Reshaping a minibinder against a nuclear transport factor 2 family protein

This site asks a binder to cover a chemically uneven surface. Phenylalanines and prolines lie among glycines and alanines, which leave the backbone exposed, while acidic, basic and amide side chains need new partners wherever they lose their water. The target was a nuclear transport factor 2 family protein, and the starting point was a 91-residue minibinder. All structures here were computed, and every binding outcome came from a prediction about the interface, not a measurement.

Target sequence: MRLASSLMGFALATLVAFPSFAVEKAEIENELTAYNDRYNEIIRDYDLDAFVALYNDTPLWIAPDTPPVAGLDVPRGTFGFIIQNEGFLTHSFDELFVSDDGTQAVMIGRYDLDVEKAGAQAEGTYLFVLQRNGEGWDIVVDMFNQHKAE

Starting binder: DDEDNNEVFLRLFYKFMYLVAKVEELIDEDEDEDDEEEEFEEDLSGLEDLDEDDVEFLRELFPELFGPGSKKPKPEDADQKFFDLWKKRNQ

In silico complex, binder last:
Amino acid sequence: MRLASSLMGFALATLVAFPSFAVEKAEIENELTAYNDRYNEIIRDYDLDAFVALYNDTPLWIAPDTPPVAGLDVPRGTFGFIIQNEGFLTHSFDELFVSDDGTQAVMIGRYDLDVEKAGAQAEGTYLFVLQRNGEGWDIVVDMFNQHKAE
Amino acid sequence: DDEDNNEVFLRLFYKFMYLVAKVEELIDEDEDEDDEEEEFEEDLSGLEDLDEDDVEFLRELFPELFGPGSKKPKPEDADQKFFDLWKKRNQ
């Protein structure tokens, strides 16, 4: 029984040396899953300051058929409008693409928007380009389309 | 193409936010150098896909952007103006 502990010690050191890529990718995917949960929590709480803090200082906003707009004014104004009109927005992601060095990611998913007071409902595909910032992630590009109603 | 009010609202809202950012940038640049020779030339960049009714809706929100010789007041109540005009359009 006690002889097995010595062999386990050598095997554990060997295993740590080889599976680091798989562990790091899984850790980043967990981080981005938690990021999506926090995104939806910030929206449900109507926390405008926390919403704006999800972006870097000069993000690109790319709405359908509209030139890209740089800066925080459009994200702030858009979520401000949602808050003022008691709207609902949720994101769920389908695809994550993580750069080889783990510093950039692309998150692609679906959004659902309901601003009943404005008579506006939408669903579509969103794409975030994310840049690592310390232990967290910033949105550097926020692009989305809109699916036609059936 | 038939469009429902939902699609029209969202298209106009995206253009509205684009124009709000454009107006805010112009106001910030003018504060340091007051030039009475400033004139607004109609700038339809970013609006090329809109029909005449949609452009007219946006013109009513931003007369300063679409009228020559107009001053550029801050659009402090632009969100409420958008919502009020949208409601009026759907009467």
């Amino acid at each position: 029984m006690r002889l097995a502990s010595s062999l386990m010690g050598f095997a554990l050191a060997t295993l740590v040396a080889f599976p680091s890529f798989a562990v790091e990718k899984a850790e980043i995917e967990n981080e981005l899953t938690a990021y999506n949960d926090r995104y939806n929590e910030i929206i449900r709480d109507y926390d405008l300051d926390a919403f704006v803090a999800l972006y870097n200082d000069t993000p690109l906003w790319i709405a359908p058929d509209t030139p890209p707009v740089a800066g925080l004014d459009v994200p702030r104004g858009t979520f401000g409008f949602i808050i003022q009109n008691e709207g609902f927005l949720t994101h769920s992601f389908d695809e994550l693409f993580v750069s080889d060095d783990g510093t950039q990611a692309v998150m692609i998913g679906r959004y659902d928007l309901d601003v009943e007071k404005a008579g506006a409902q939408a669903e579509g595909t969103y794409l975030f380009v994310l840049q690592r910032n310390g232990e967290g992630w910033d949105i550097v590009v926020d692009m989305f389309n809109q699916h036609k109603a059936e | 193409d038939d469009e429902d009010n939902n699609e029209v609202f969202l298209r106009l809202f995206y253009k509205f936010m684009y124009l709000v950012a454009k107006v805010e940038e112009l106001i910030d640049e003018d504060e340091d150098e007051d030039d009475e020779e400033e004139e607004f030339e109609e700038d339809l960049s970013g609006l090329e896909d809109l029909d005449e009714d949609d452009v007219e809706f946006l013109r009513e929100l931003f007369p300063e952007l679409f009228g020559p010789g107009s001053k550029k007041p801050k659009p402090e109540d632009a969100d409420q103006k958008f919502f009020d005009l949208w409601k009026k359009r759907n009467q």

In the starting model, the binder's first helix supplied most of the interface, from Asn6 to Tyr18, and its fourth helix lay against the target around Phe81 and Ala118. Each design was made from the best one so far, the template, and compared with it.

The first design, F13N, ranked far lower than the starting template. The binder's Phe13, in the first helix, had rested on Thr78 and Phe81 of a target helix. With asparagine there, the binder could not be placed reliably, so there were no new contacts to read. A small polar amide was presumably a poor substitute for a ring against that largely nonpolar patch.

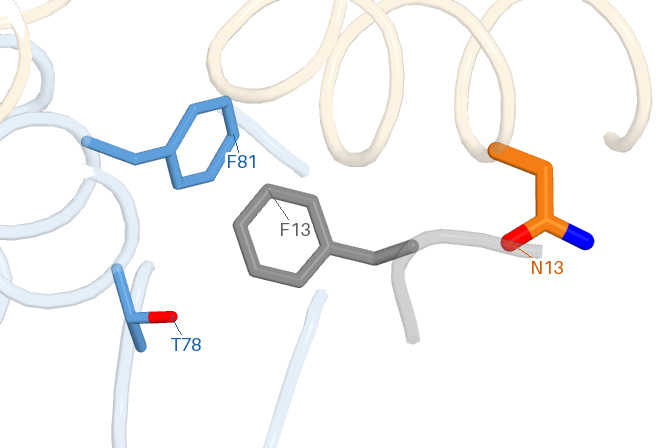
F13N laid onto the earlier design's pose beside target Thr78 and Phe81, with the old side chain in gray, the new one in orange and target residues in blue. In every panel, a dashed line is a polar contact in that particular model; the text counts only contacts that most of the models share.

Y14M was predicted to diminish binding. The binder's Tyr14 had lain against target Ala63, Pro64 and Phe144 and formed a hydrogen bond with Gln146. Methionine has neither the flat ring nor the hydroxyl, which may have mattered, but the variant's pose was too uncertain to show what took their place.

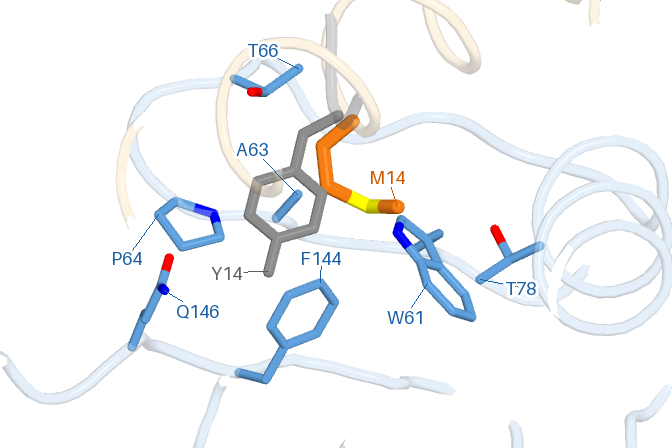
Y14M among target residues including Ala63, Pro64, Phe144 and Gln146.

L10F/Y14N gave a predicted gain and became the template. The binder's Leu10 had touched target Ala122 and Gln146, and the broader phenylalanine kept both while reaching Leu113, Val115, Ala120 and Gln121. One helical turn along, Asn14 stayed against target Ala63 and Phe144 but gave up Pro64 and the hydrogen bond to Gln146. Wider packing at position 10 may have outweighed those losses, though neither change was tested alone and the credit belongs to the pair.

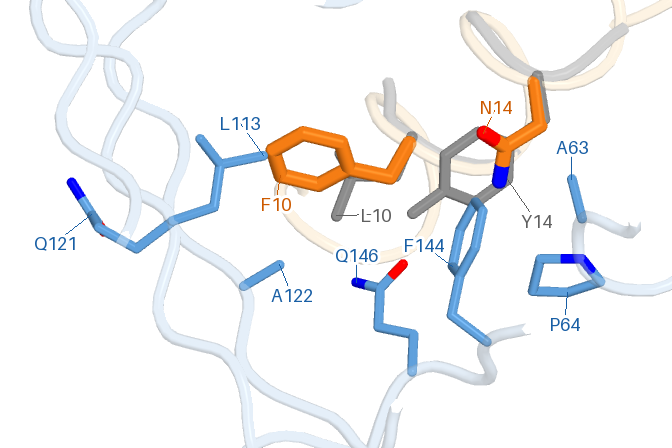
L10F/Y14N with target residues including Ala63, Leu113, Ala122, Phe144 and Gln146.

With G46D, predicted binding was reduced. Gly46, in the binder's second helix, had grazed target Asp65 and Pro67, whereas the aspartate found no lasting partner. A carboxylate on an already acidic binder may have been unwelcome near the target's Asp65, and aspartate is also a poor helix former.

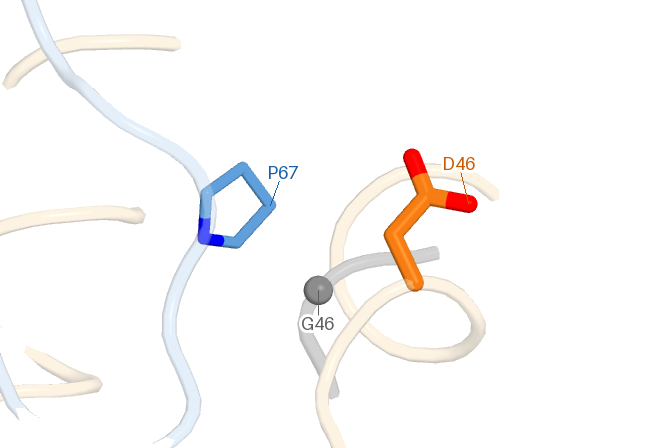
G46D near target Pro67.

D79S ranked higher and was carried forward. In the binder's fourth helix, Asp79 had leaned on target Phe81, an awkward neighbor for a charge. Serine instead settled against target Gly77 and hydrogen-bonded to its backbone, probably because a small hydroxyl can approach closely where the target has no side chain. Nearby, the binder's Lys72 gained a salt bridge to target Asp73, and its Pro75 met Asp73 and Arg76. In exchange, binder Asn6 and Phe9 lost touch with target Ala120 and Ala118, respectively.

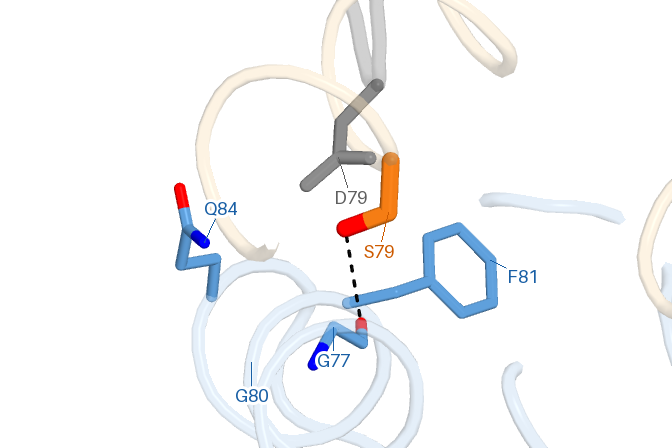
D79S with target Gly77, Gly80, Phe81 and Gln84.

E76H brought a predicted loss. The binder's Glu76, also in the fourth helix, had contacted target Leu48, formed a salt bridge with Arg76 and used its own backbone to hydrogen-bond with Gln84. Histidine, shorter in reach and usually neutral, only brushed target Gly77. The binder's Lys72, Pro75 and Ser79 lost contacts too, suggesting that the glutamate had helped hold this whole stretch in place.

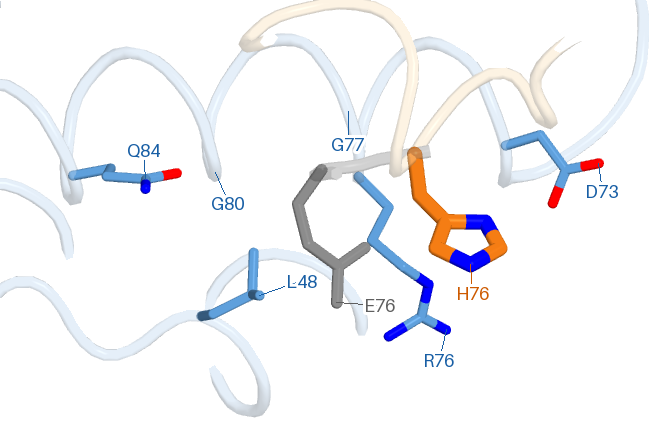
E76H with target residues including Leu48, Arg76, Gly77 and Gln84.

F13A was predicted to diminish binding sharply. Cut back to a methyl group, the side chain no longer reached target Thr78 or Phe81. The binder's Glu76 also lost its hold on target Leu48 and its salt bridge to Arg76. Alanine suits a helix well, so the likely cause was the gap left at the interface.

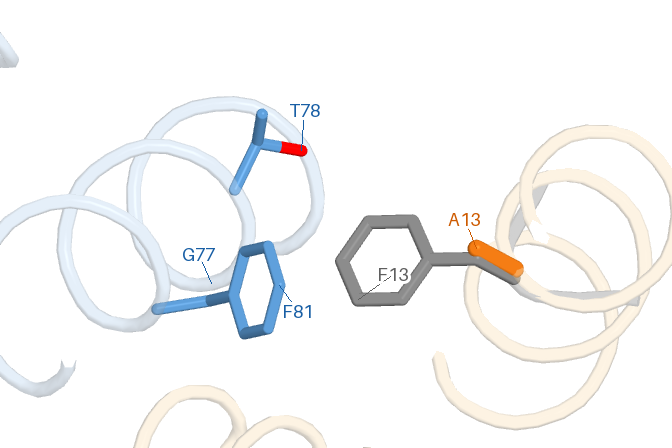
F13A opposite target Gly77, Thr78 and Phe81.

Q80M left predicted binding about the same, and the template stood. Gln80, in the binder's fourth helix, had hydrogen-bonded to target Asn85, while methionine lay against Phe81 and Gln84. A polar interaction seems to have been traded for packing of similar worth.

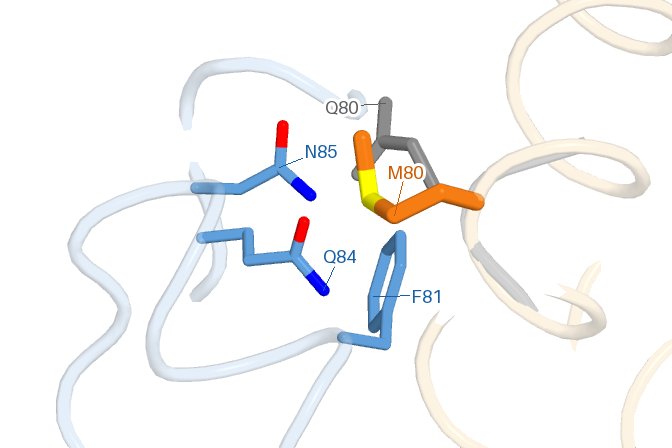
Q80M with target Phe81, Gln84 and Asn85.

P75F ranked far below the template. Pro75, at the start of the binder's fourth helix, had fitted against target Asp73 and Arg76, and phenylalanine lay on Asp73 and Val74 instead. The salt bridges from binder Lys72 and Glu76 disappeared, as did the latter's backbone hydrogen bond to target Gln84. New contacts from binder Asn6 and Ser79 did not compensate. Swapping a compact, rigid residue for a bulky one probably displaced the helix end from its polar partners.

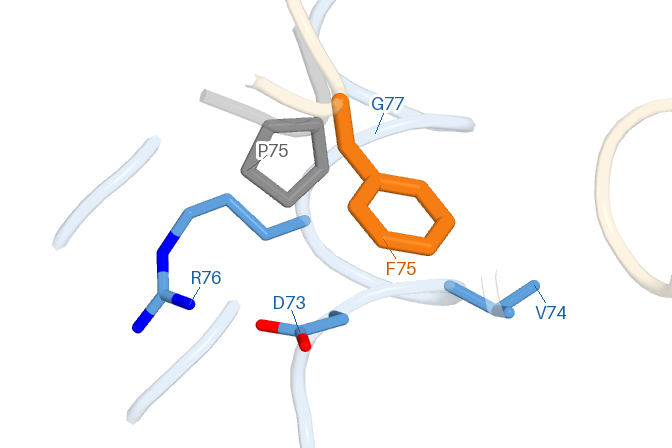
P75F with target Asp73, Val74, Arg76 and Gly77.

G46Y made no appreciable difference to the ranking and was not kept. Tyrosine rested on target Pro67, which the glycine had only skimmed. Aromatic rings often pair well with proline, but this extra contact brought no net predicted benefit.

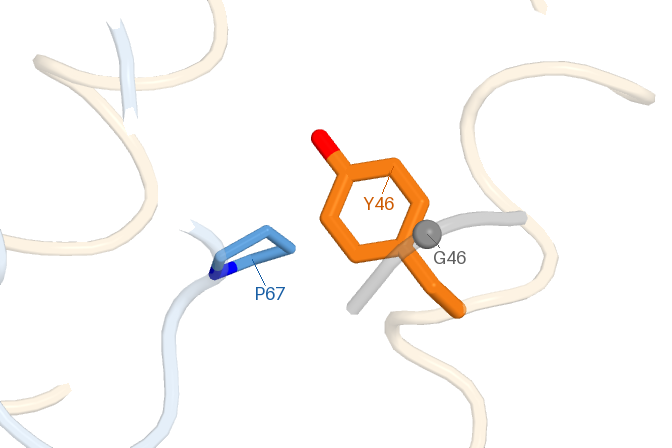
G46Y beside target Pro67.

After L58F, predicted binding was essentially unchanged, so the template kept its leucine. Neither side chain at this position in the binder's third helix made lasting contact with the target. Elsewhere, binder Gln80 picked up target Gln84, and binder Lys72 lost its salt bridge to Asp73.

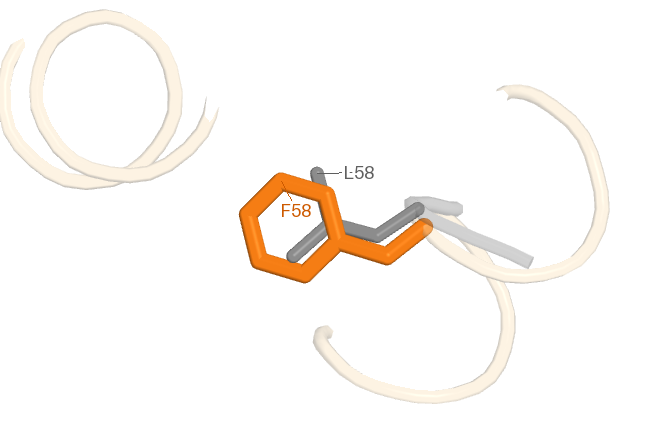
L58F, with no target residue close enough to be drawn.

E24Y ranked about level with the template and was set aside. Glu24, in a binder loop, had sat near the like charge of target Asp73. Tyrosine removed that apparent repulsion and lay against the aspartate, and binder Asn6 gained contacts with target Ala120 and Gln121. However, the salt bridge from binder Lys72 was lost, and these effects may have cancelled.

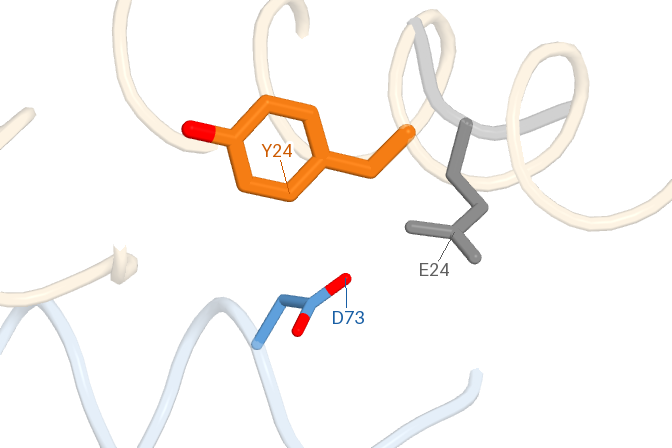
E24Y beside target Asp73.

F13M produced a predicted loss. Methionine kept the contact with target Phe81 but not with Thr78, and smaller shifts followed, including binder Lys15 replacing Tyr18 against target Thr66. The penalty was milder than with asparagine or alanine, as would be expected if a flexible nonpolar chain filled part of the ring's space.

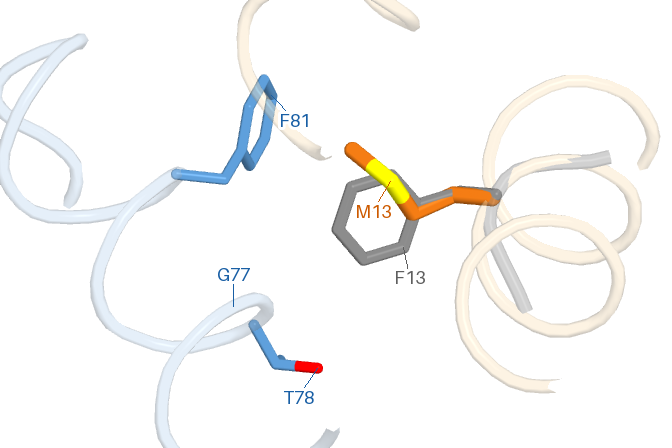
F13M opposite target Gly77, Thr78 and Phe81.

E24L/L47F, both in binder loops, ranked lower. Leu24 lay against target Asp73 in place of the like-charged glutamate, while Phe47 lost the light touch that leucine had made on target Thr66 and Pro67. The binder's Lys72 again lost its salt bridge, although its Asn6 and Gln80 gained packing. The predicted loss could not be assigned to either change alone.

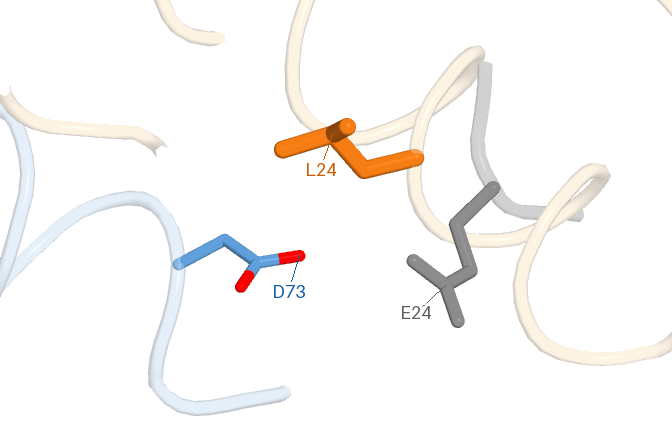
E24L beside target Asp73.

With F13E, predicted binding was greatly reduced. The model gave no trustworthy pose once glutamate replaced the ring that had covered target Thr78 and Phe81. Burying a carboxylate there would mean stripping away its water without offering a countercharge, a plausible reason for so large a penalty.

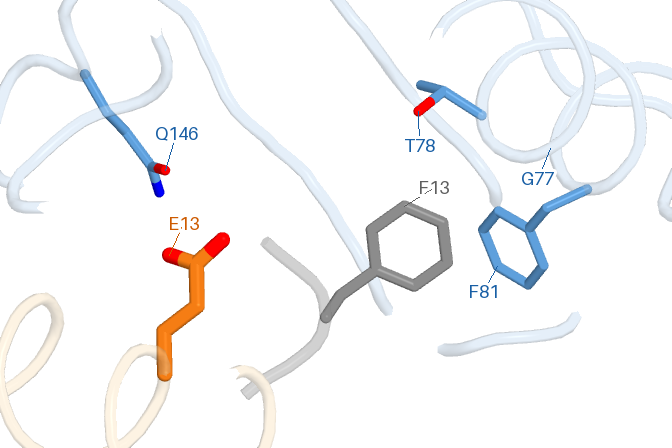
F13E laid onto the earlier design's pose, with target Gly77, Thr78, Phe81 and Gln146.

F13W ranked about the same as the template, which kept phenylalanine. Tryptophan covered the same target residues, Thr78 and Phe81, although binder Glu76 slipped off target Leu48. Taken with the other changes at position 13, this suggested that the patch favored an aromatic face and had nothing more to offer a larger one.

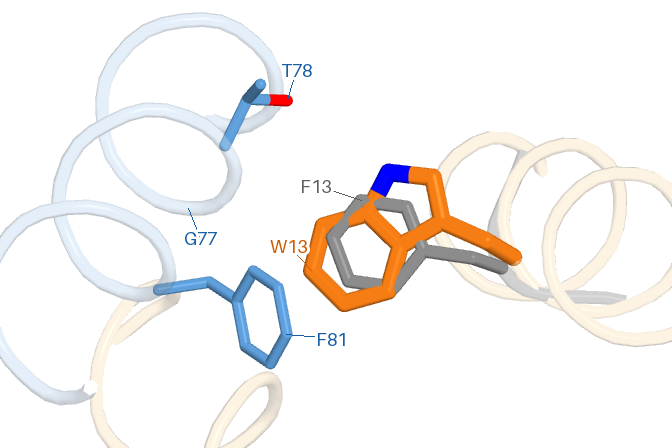
F13W opposite target Gly77, Thr78 and Phe81.

G46A was predicted to boost binding and joined the template. Alanine grazed target Pro67 just as glycine had, and the only new contact was between binder Asn6 and target Ala120, which had also appeared in designs that did not improve. The contacts therefore did not explain the gain. Alanine may have steadied the binder's second helix, since it favors helices more than glycine, aspartate or tyrosine does.

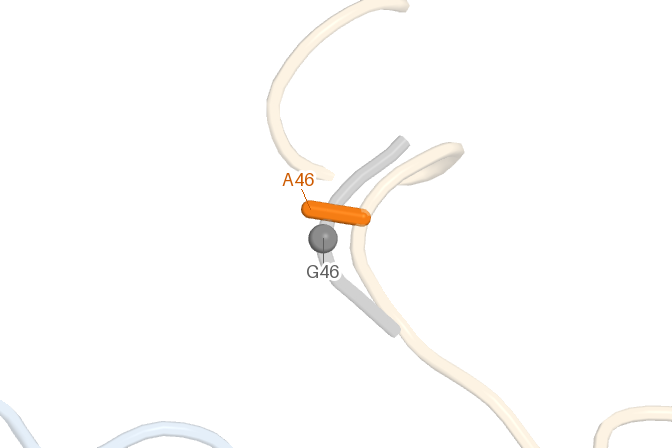
G46A, with no target residue close enough to be drawn.

K15R ranked lower than the template. In the binder's first helix, arginine preserved the lysine's hydrogen bond to the backbone of target Asp65 and added contact with Thr66. Binder Tyr18 and Ala21, however, lost their packing on target Thr66 and Val69, respectively. The larger guanidinium group may have crowded this part of the helix away from the target loop, at a cost that separating binder Asp49 from target Asp65 did not repay.

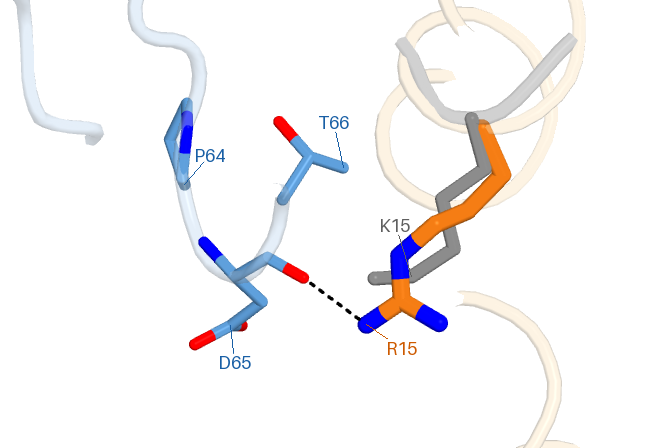
K15R with target Pro64, Asp65 and Thr66.

The best design overall was L10F/Y14N/G46A/D79S. It ranked far higher than the starting binder, and its interface was predicted with confidence.

Final binder: DDEDNNEVFFRLFNKFMYLVAKVEELIDEDEDEDDEEEEFEEDLSALEDLDEDDVEFLRELFPELFGPGSKKPKPEDASQKFFDLWKKRNQ

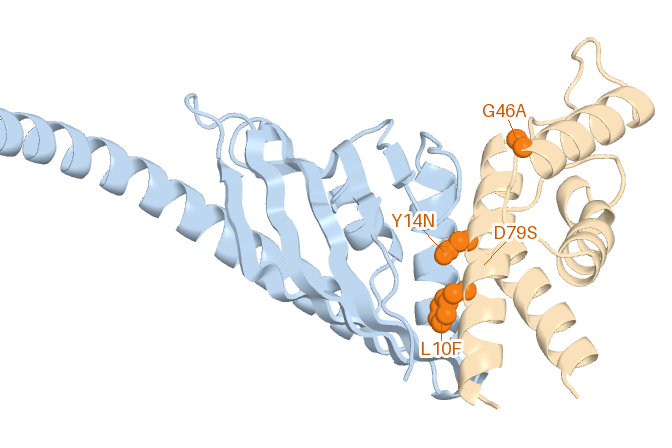
The whole final complex, with the target in pale blue, the binder in pale orange and the side chains that differ from the start as orange spheres.

Against this target, the predictions favored a first helix with an aromatic face. The clearest requirement was at binder position 13, over target Thr78 and Phe81, where phenylalanine and tryptophan served about equally, methionine fell short, and alanine, asparagine and glutamate fared much worse. Binder Phe10, spread over the target around Leu113 and Ala122, was favored together with Asn14, although methionine alone at position 14 was a predicted loss. Lysine was preferred to arginine at position 15, with the binder's Tyr18 lying along target Thr66, Pro67 and Val69.

In the fourth helix, the predictions favored a close fit with matched polar groups: proline at binder position 75, glutamate at 76 to pair with the target's Arg76, and a small serine at 79 to reach the backbone of target Gly77. Phenylalanine at 75 and histidine at 76 were changes to avoid. At the edge of the interface, binder position 46 did best with alanine and worst with aspartate, while adding aromatic bulk at 24, 46 or 58, or methionine at 80, brought no predicted gain.